# A nanobody against an OmpA-like domain from Legionellales

The target is an OmpA-like domain-containing protein from Legionellales, and the sequence shown may be just one domain of it.

Target sequence: MQKRLETQGVRVITIGQNYLISIPAAAVFANNSPRVRWESYGLLNDVACYLKQFRKVAVNVNAFTGKCVSPPRDLALTAARSRAVADYLWSQNIDSRFIFTHGLGSDKPILALVKKGDQSINSRIEITFRDEVA

Starting nanobody: QVQLQESGGGLVQAGGSLRLSCAASGRIDDNYAMGWFRQAPGKEREFVAAIRWRTSPTNYADSVKGRFTISRDNAKNTVYLQMNSLKPEDTAVYYCAAGFGIRREEYVEYWGQGTQVTVSS

A model of the two together, with the target as the first chain:
């Protein structure tokens, strides 16, 4: 499962029981849009399937954009994107008590001077959780 | 503090329909889901359907997909379960449930008192 995600540009980072799944925005959304592209649901199904193997109390869905048009617009776009992904994951029953969303705009860049829009490495969805072994 | 009040249960012939209602009193967190569980005699309480508050993602148990529809009226602070094509196997006490996540019984924060649904063959 993880290798299939990685071939689609998804990165999975683990430190102990903490997980971070990074998904390029371009893999999920049309450019500058909060709408999940219909052809991206296969990727989101793979993400949901991967998430189901963990017992989790909380999953955080965070969205970021690259170079901004304005802070209010960037916050609104990333909030809508994080919610769109979170709502889909919730409907797929990812076995988590809580699913939180955060639109973080452009104020948390991985790399500040990169390509604009959804092509930017900074334009992404991050899904974080702790695997609750018990 | 949230209180949940179910209504709409009763006796119905197989193939018939019922609509259950659950009115919530008090302030509900915007991120709370609302939904339904049911418990047949001698069985464990099982998940039926859920909908997130103020949004429309829905989730259904496999046994009710295509027959039951969950909806909500934000103005009335009420969630509904439209039950169509009812079968004797749907006979149970139906409980309204609320919480941040309610897909599993242990996630439910608030329960209603339950309403009886009886489907005769």
């Amino acid at each position: 499962m993880q290798k299939r995600l990685e071939t689609q540009g998804v990165r999975v980072i683990t430190i102990g029981q903490n997980y971070l799944i990074s998904i390029p925005a371009a893999a999920v959304f049309a450019n500058n849009s909060p709408r999940v592209r219909w052809e991206s649901y296969g990727l989101l199904n793979d993400v949901a399937c991967y998430l189901k193997q963990f017992r989790k109390v909380a999953v955080n869905v965070n969205a970021f954009t690259g170079k901004c048009v304005s802070p209010p617009r960037d916050l609104a776009l990333t909030a809508a994107r994080s919610r769109a992904v979170a709502d889909y994951l919730w409907s797929q029953n990812i076995d988590s008590r809580f699913i939180f969303t955060h639109g973080l705009g452009s104020d948390k860049p991985i790399l500040a001077l990169v390509k604009k829009g959804d092509q930017s490495i900074n334009s992404r969805i991050e899904i974080t959780f702790r695997d609750e072994v018990a | 503090q949230v209180q949940l009040q179910e209504s709409g249960g009763g006796l119905v012939q197989a193939g018939g329909s019922l609509r259950l209602s659950c009115a919530a009193s008090g302030r509900i967190d915007d991120n709370y889901a609302m939904g339904w569980f049911r418990q047949a005699p001698g069985k464990e309480r099982e998940f039926v359907a859920a909908i997130r508050w103020r949004t429309s993602p829905t989730n259904y148990a496999d046994s009710v997909k295509g027959r039951f529809t969950i909806s909500r009226d934000n103005a009335k602070n009420t969630v509904y379960l439209q039950m169509n094509s009812l079968k004797p196997e749907d006979t149970a006490v139906y409980y309204c449930a609320a919480g941040f996540g309610i897909r599993r019984e242990e996630y439910v924060e608030y329960w209603g008192q339950g309403t009886q649904v009886t489907v005769s063959s």

The site spans a helical stretch (R83, A86, D87, W90, S91), a loop (N93, D95, S96, R97) and a strand (F98, I99, F100). At the start, the binder's CDR2 lies against the helix, while CDR3 meets the loop and strand. Numbering runs sequentially along each chain and follows no antibody scheme. All structures and binding effects described here are computed predictions, not experimental measurements.

## Design 1: T55S and F100W

Together, T55S in CDR2 and F100W in CDR3 probably leave the binder holding the target more tightly, as modelled. Threonine rests against target R83, whereas serine hydrogen-bonds to target D87. The binder's phenylalanine touches target F98; the larger tryptophan reaches target F100 too and makes a backbone hydrogen bond with target W90. Broader aromatic packing may contribute, but this design cannot apportion the credit. Both mutations enter the current lead.

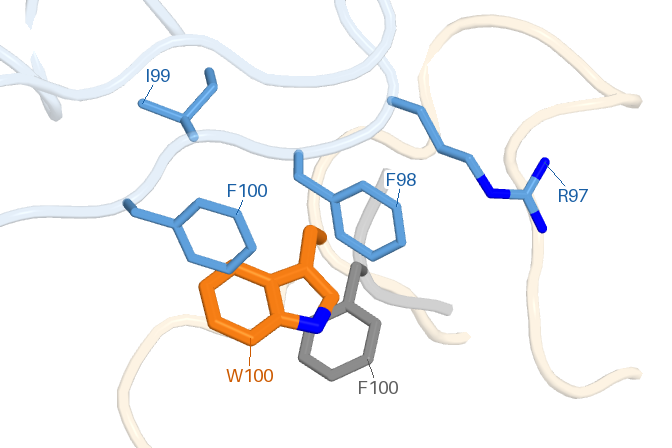
Binder F100W is shown near target R97, F98, I99 and F100, with the old side chain gray, the new one orange and the target's residues blue. Each close-up shows one of several predicted models, with close polar atoms joined by dashes; the text counts only contacts that most of the models share.

## Design 2: P57V

The P57V change in CDR2 seems to help predicted binding. Valine lies against target D87 and W90, as proline does. Nearby, binder R54 settles against target R83 and binder N59 hydrogen-bonds to the backbone of target W90, while binder W100 gives up its bond to that residue. Removing proline's ring may let the loop adjust while keeping a nonpolar contact. V57 is carried forward.

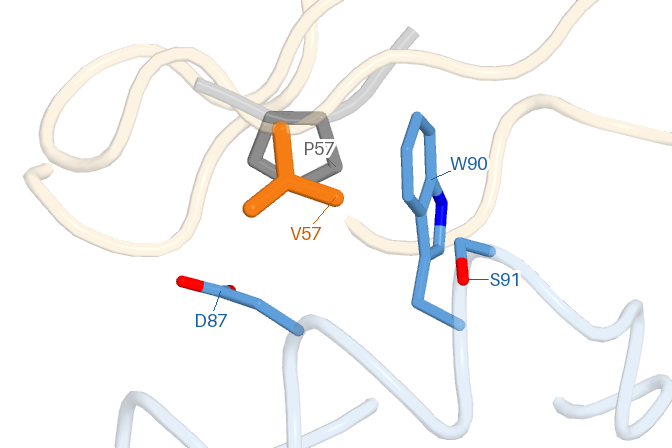
Binder P57V is shown with target D87, W90 and S91.

## Design 3: R103I

With R103I in CDR3, the binder may well bind far less avidly, according to the prediction. Arginine lies against target N93 and hydrogen-bonds to it, which isoleucine's side chain cannot do. The variant has no reliable placement on the target, so the need for a polar group here is only an inference. The current lead keeps R103.

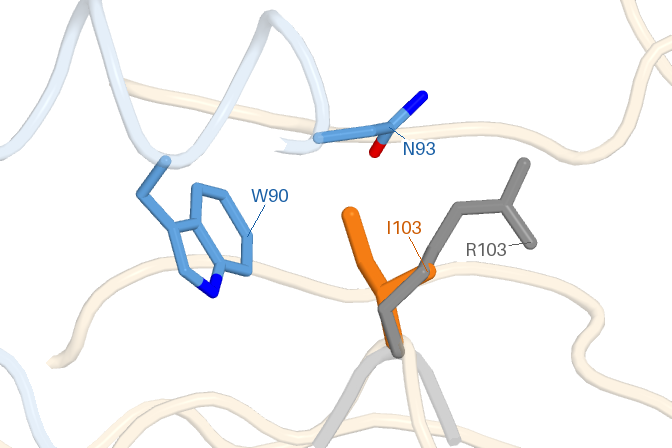
Binder R103I, laid onto the earlier design's pose, is shown with target W90 and N93.

## Design 4: A33L

A33L in CDR1 probably leaves the binder with a much weaker predicted hold. Alanine's methyl group sits against target W90, and with leucine no convincing complex emerges. Both residues are nonpolar, so the likely difficulty is size, with little room beside the target's indole ring. A33 stays.

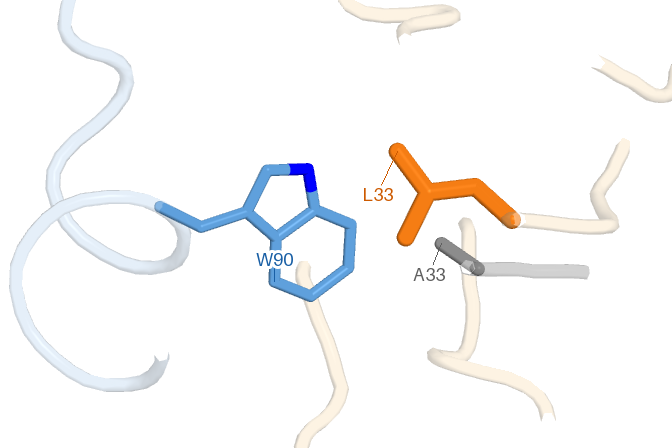
Binder A33L is shown with target W90.

## Design 5: S55K

The S55K change seems to hurt predicted binding badly. Serine hydrogen-bonds to target D87. Lysine could in principle pair with that acid, yet the modelled complex becomes uncertain. Its long, positive side chain may fit poorly so close to target R83 and the binder's own arginines. Serine is retained.

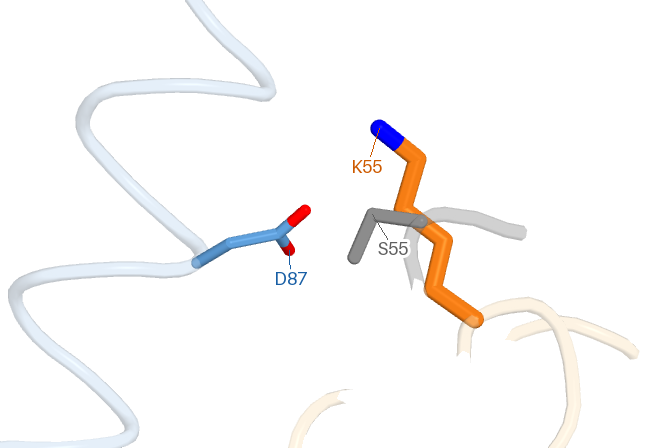
Binder S55K is shown with target D87.

## Design 6: Y107R and E109P

With Y107R and E109P in CDR3, the binder is predicted to bind far less avidly. Tyrosine hydrogen-bonds to target D95 and covers target S96 and R97, while the glutamate has no lasting contact. The variant finds no dependable binding position. Arginine may be repelled by target R97, or proline may distort CDR3; the effects cannot be separated. Neither mutation is kept.

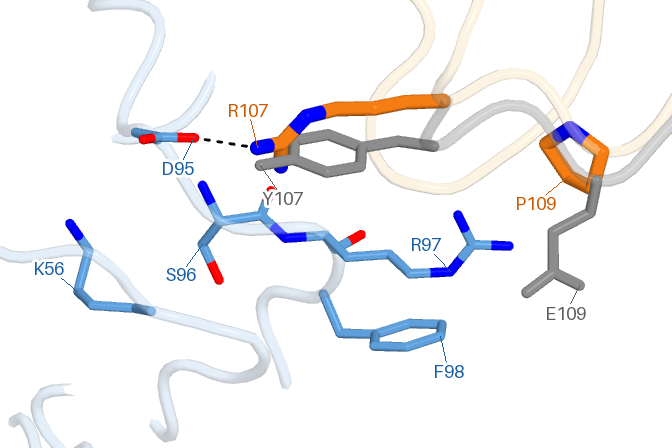
Binder Y107R and E109P are shown with target K56, D95, S96, R97 and F98.

## Design 7: I51V

I51V in CDR2 probably leaves the modelled binding about as tight as before. Isoleucine only grazes target W90, and the slightly shorter valine does the same. A conservative change at so marginal a contact plausibly has little to alter. The current lead keeps I51.

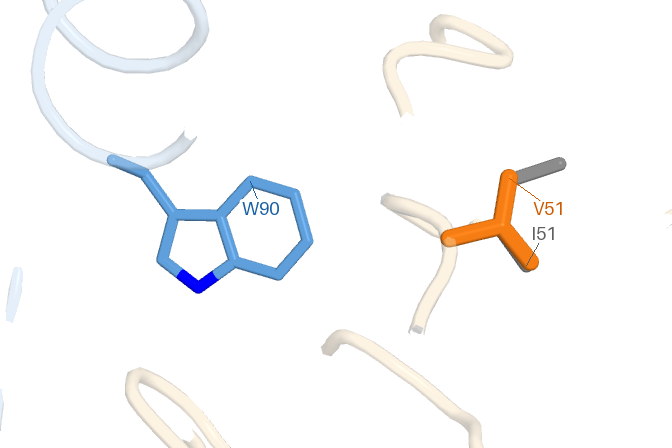
Binder I51V is shown with target W90.

## Design 8: Y107W

The Y107W change seems to improve predicted binding. Tryptophan forfeits tyrosine's hydrogen bond to target D95 but lies across target D95, S96 and R97. Elsewhere, binder N59 shifts its hydrogen bond from the backbone of target W90 to that of S91, and binder N31 and E106 lose bonds to target T101 and R97, respectively. A broad ring against this loop appears to be worth more than the hydroxyl. W107 joins the current lead.

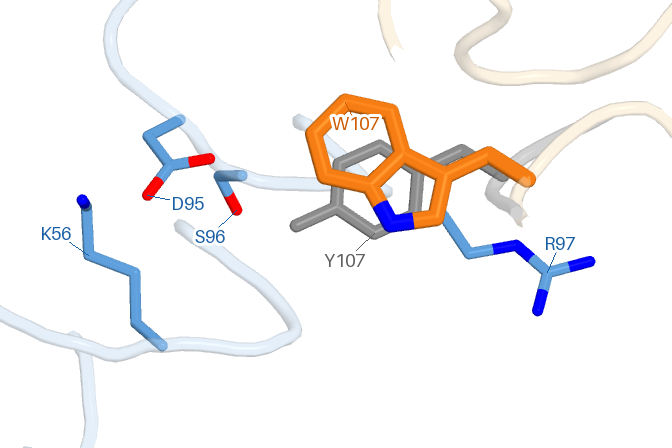
Binder Y107W is shown with target K56, D95, S96 and R97.

## Design 9: R52P and R103T

With R52P in CDR2 and R103T in CDR3, the binder is expected to bind much less avidly. Proline still touches target W90 but cannot replace R52's salt bridge to target D87. Threonine keeps R103's contact with target N93 and hydrogen-bonds to it. Binder R54 and N59 also lose contacts with the helix. The missing salt bridge is a plausible cause, though neither mutation is isolated here. Both are dropped.

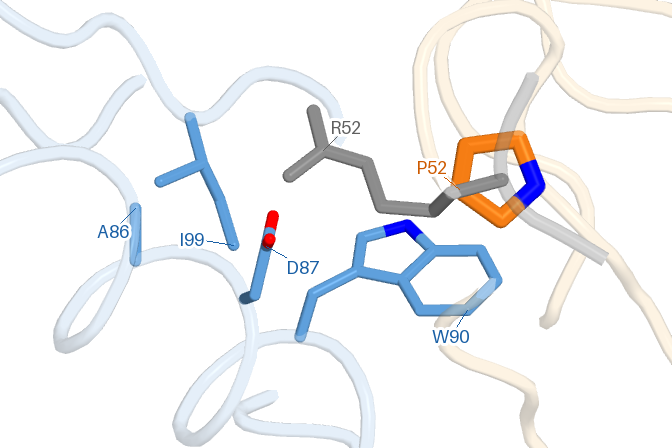
Binder R52P is shown with target A86, D87, W90 and I99.

## Design 10: R54Y

R54Y in CDR2 probably leaves predicted affinity about where it is. Arginine rests against target R83 despite their like charges, and tyrosine keeps the contact without the charge. Removing that repulsion brings no evident gain, perhaps because water already screens it. R54 remains.

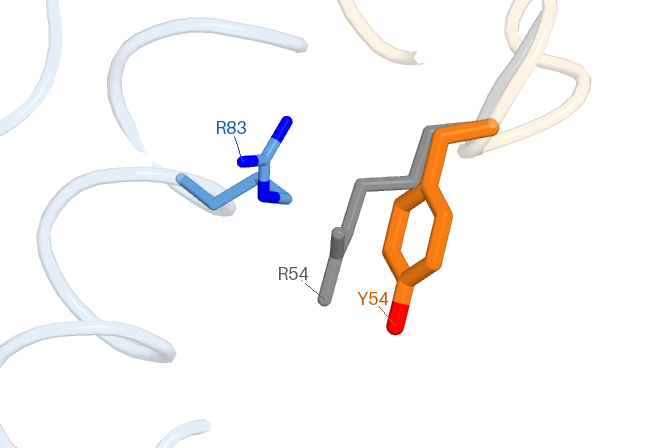
Binder R54Y is shown with target R83.

## Design 11: W100Y

The W100Y change seems to weaken computed binding. Tryptophan spans target F98 and F100, but tyrosine reaches only F98, like the original phenylalanine. Binder R52 gains a hydrogen bond to the backbone of target I99, while binder N59 loses one to target N93. This single mutation suggests that the larger ring better suits the aromatic strand. W100 stays.

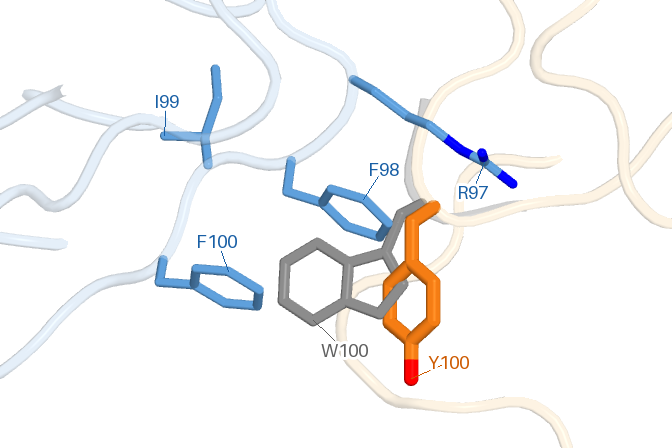
Binder W100Y is shown with target R97, F98, I99 and F100.

## Design 12: S56G

With S56G in CDR2, the binder may well bind more avidly, as modelled. Neither residue makes a persistent contact with the target, and binder S55 actually loses its hydrogen bond to target D87. The contacts do not explain the gain, although glycine might ease a turn in the loop. G56 enters the current lead.

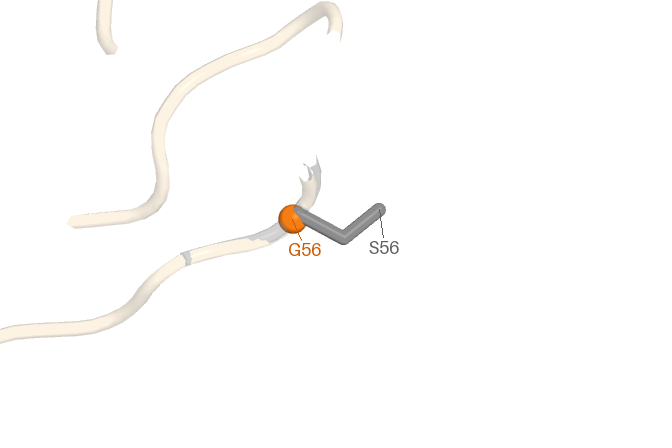
Binder S56G is shown with no target residue close enough to be drawn.

## Design 13: S55Y

S55Y probably leaves the binder holding less tightly, in the prediction. Serine now only brushes target D87, whereas tyrosine lies against target R83 and hydrogen-bonds to it. However, binder R54 loses contact with R83, binder N59 loses its bond to target N93, and binder G101 loses its backbone bond to target R97. As with lysine, a large side chain here appears to disturb the wider fit. S55 is kept.

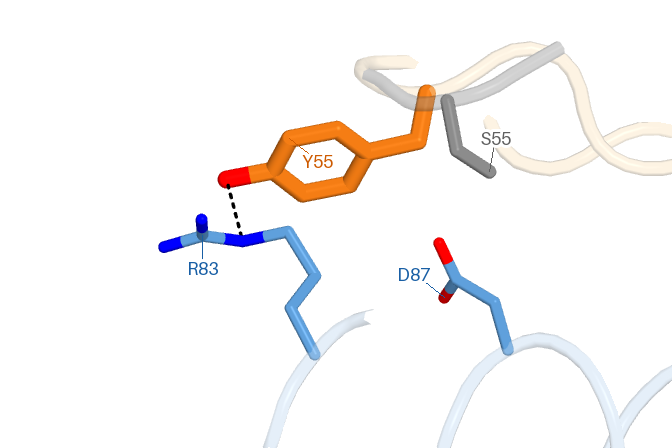
Binder S55Y is shown with target R83 and D87.

## Design 14: R52V

The R52V change seems to hurt predicted binding severely. Arginine forms a salt bridge with target D87 and lies along target W90. Valine has neither the charge nor the reach, and no reliable complex is found. This time the mutation stands alone, pointing to R52 as an anchor, and the current lead is unchanged.

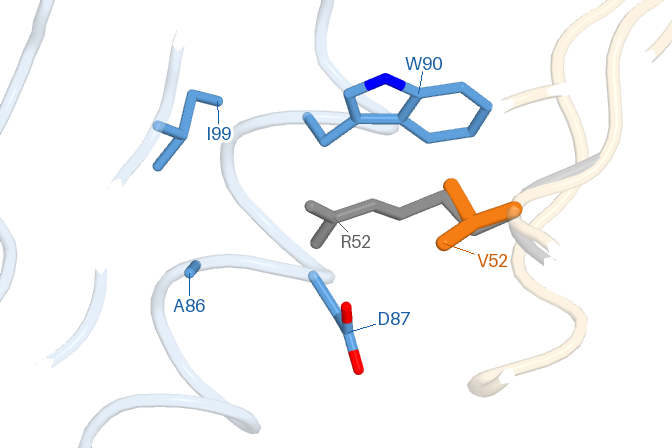
Binder R52V, laid onto the earlier design's pose, is shown with target A86, D87, W90 and I99.

## Design 15: R52Y

With R52Y, the binder is predicted to bind far less avidly. Tyrosine could offer a ring to target W90, but it cannot form arginine's salt bridge to target D87, and the variant's placement is uncertain. Taken with proline and valine, this suggests that nonpolar contact cannot substitute for a long, positive side chain. R52 stays.

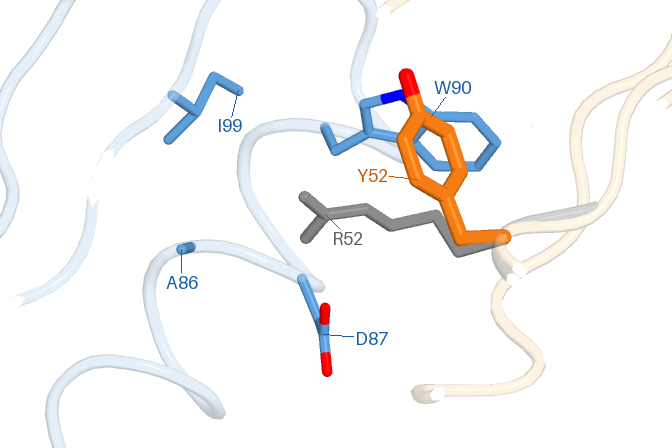
Binder R52Y, laid onto the earlier design's pose, is shown with target A86, D87, W90 and I99.

## What the target wants from a binder

Design 12 is the best overall, carrying T55S, S56G, P57V, F100W and Y107W. Its predicted binding is far better than that of the starting nanobody, and its interface is modelled with confidence.

Final sequence: QVQLQESGGGLVQAGGSLRLSCAASGRIDDNYAMGWFRQAPGKEREFVAAIRWRSGVTNYADSVKGRFTISRDNAKNTVYLQMNSLKPEDTAVYYCAAGWGIRREEWVEYWGQGTQVTVSS

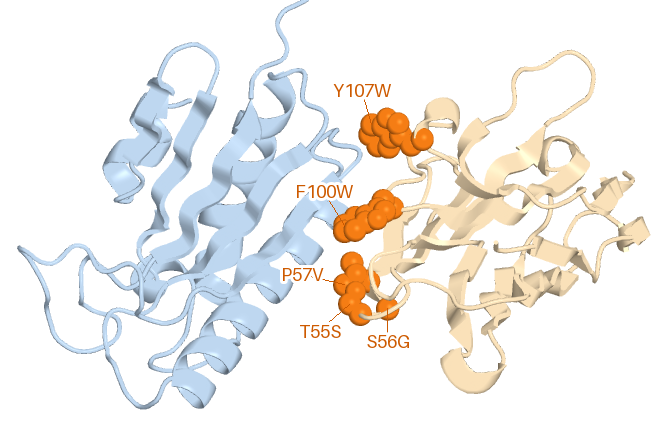
The whole final complex is shown with the target pale blue, the binder pale orange and the side chains that differ from the start as orange spheres.

Along the helix, the predictions favor binder R52 paired with target D87, and a close fit around target W90 from binder A50, R52, V57 and N59. Binder N59 also hydrogen-bonds to target N93 and the backbone of S91. Small residues suit binder positions 33, 55 and 56, while positions 51 and 54 tolerate the mutations tried.

Along the loop and strand, the predictions favor broad rings: binder W100 over target F98 and F100, and binder W107 over target D95, S96 and R97. Binder G101's backbone bond to target R97 and binder R104's salt bridge to target D95 complete this surface, though neither position is varied.

The changes to avoid, on these predictions, are replacing the binder's R52, adding bulk at 33 or 55, shrinking the ring at 100, putting isoleucine at 103, and combining Y107R with E109P.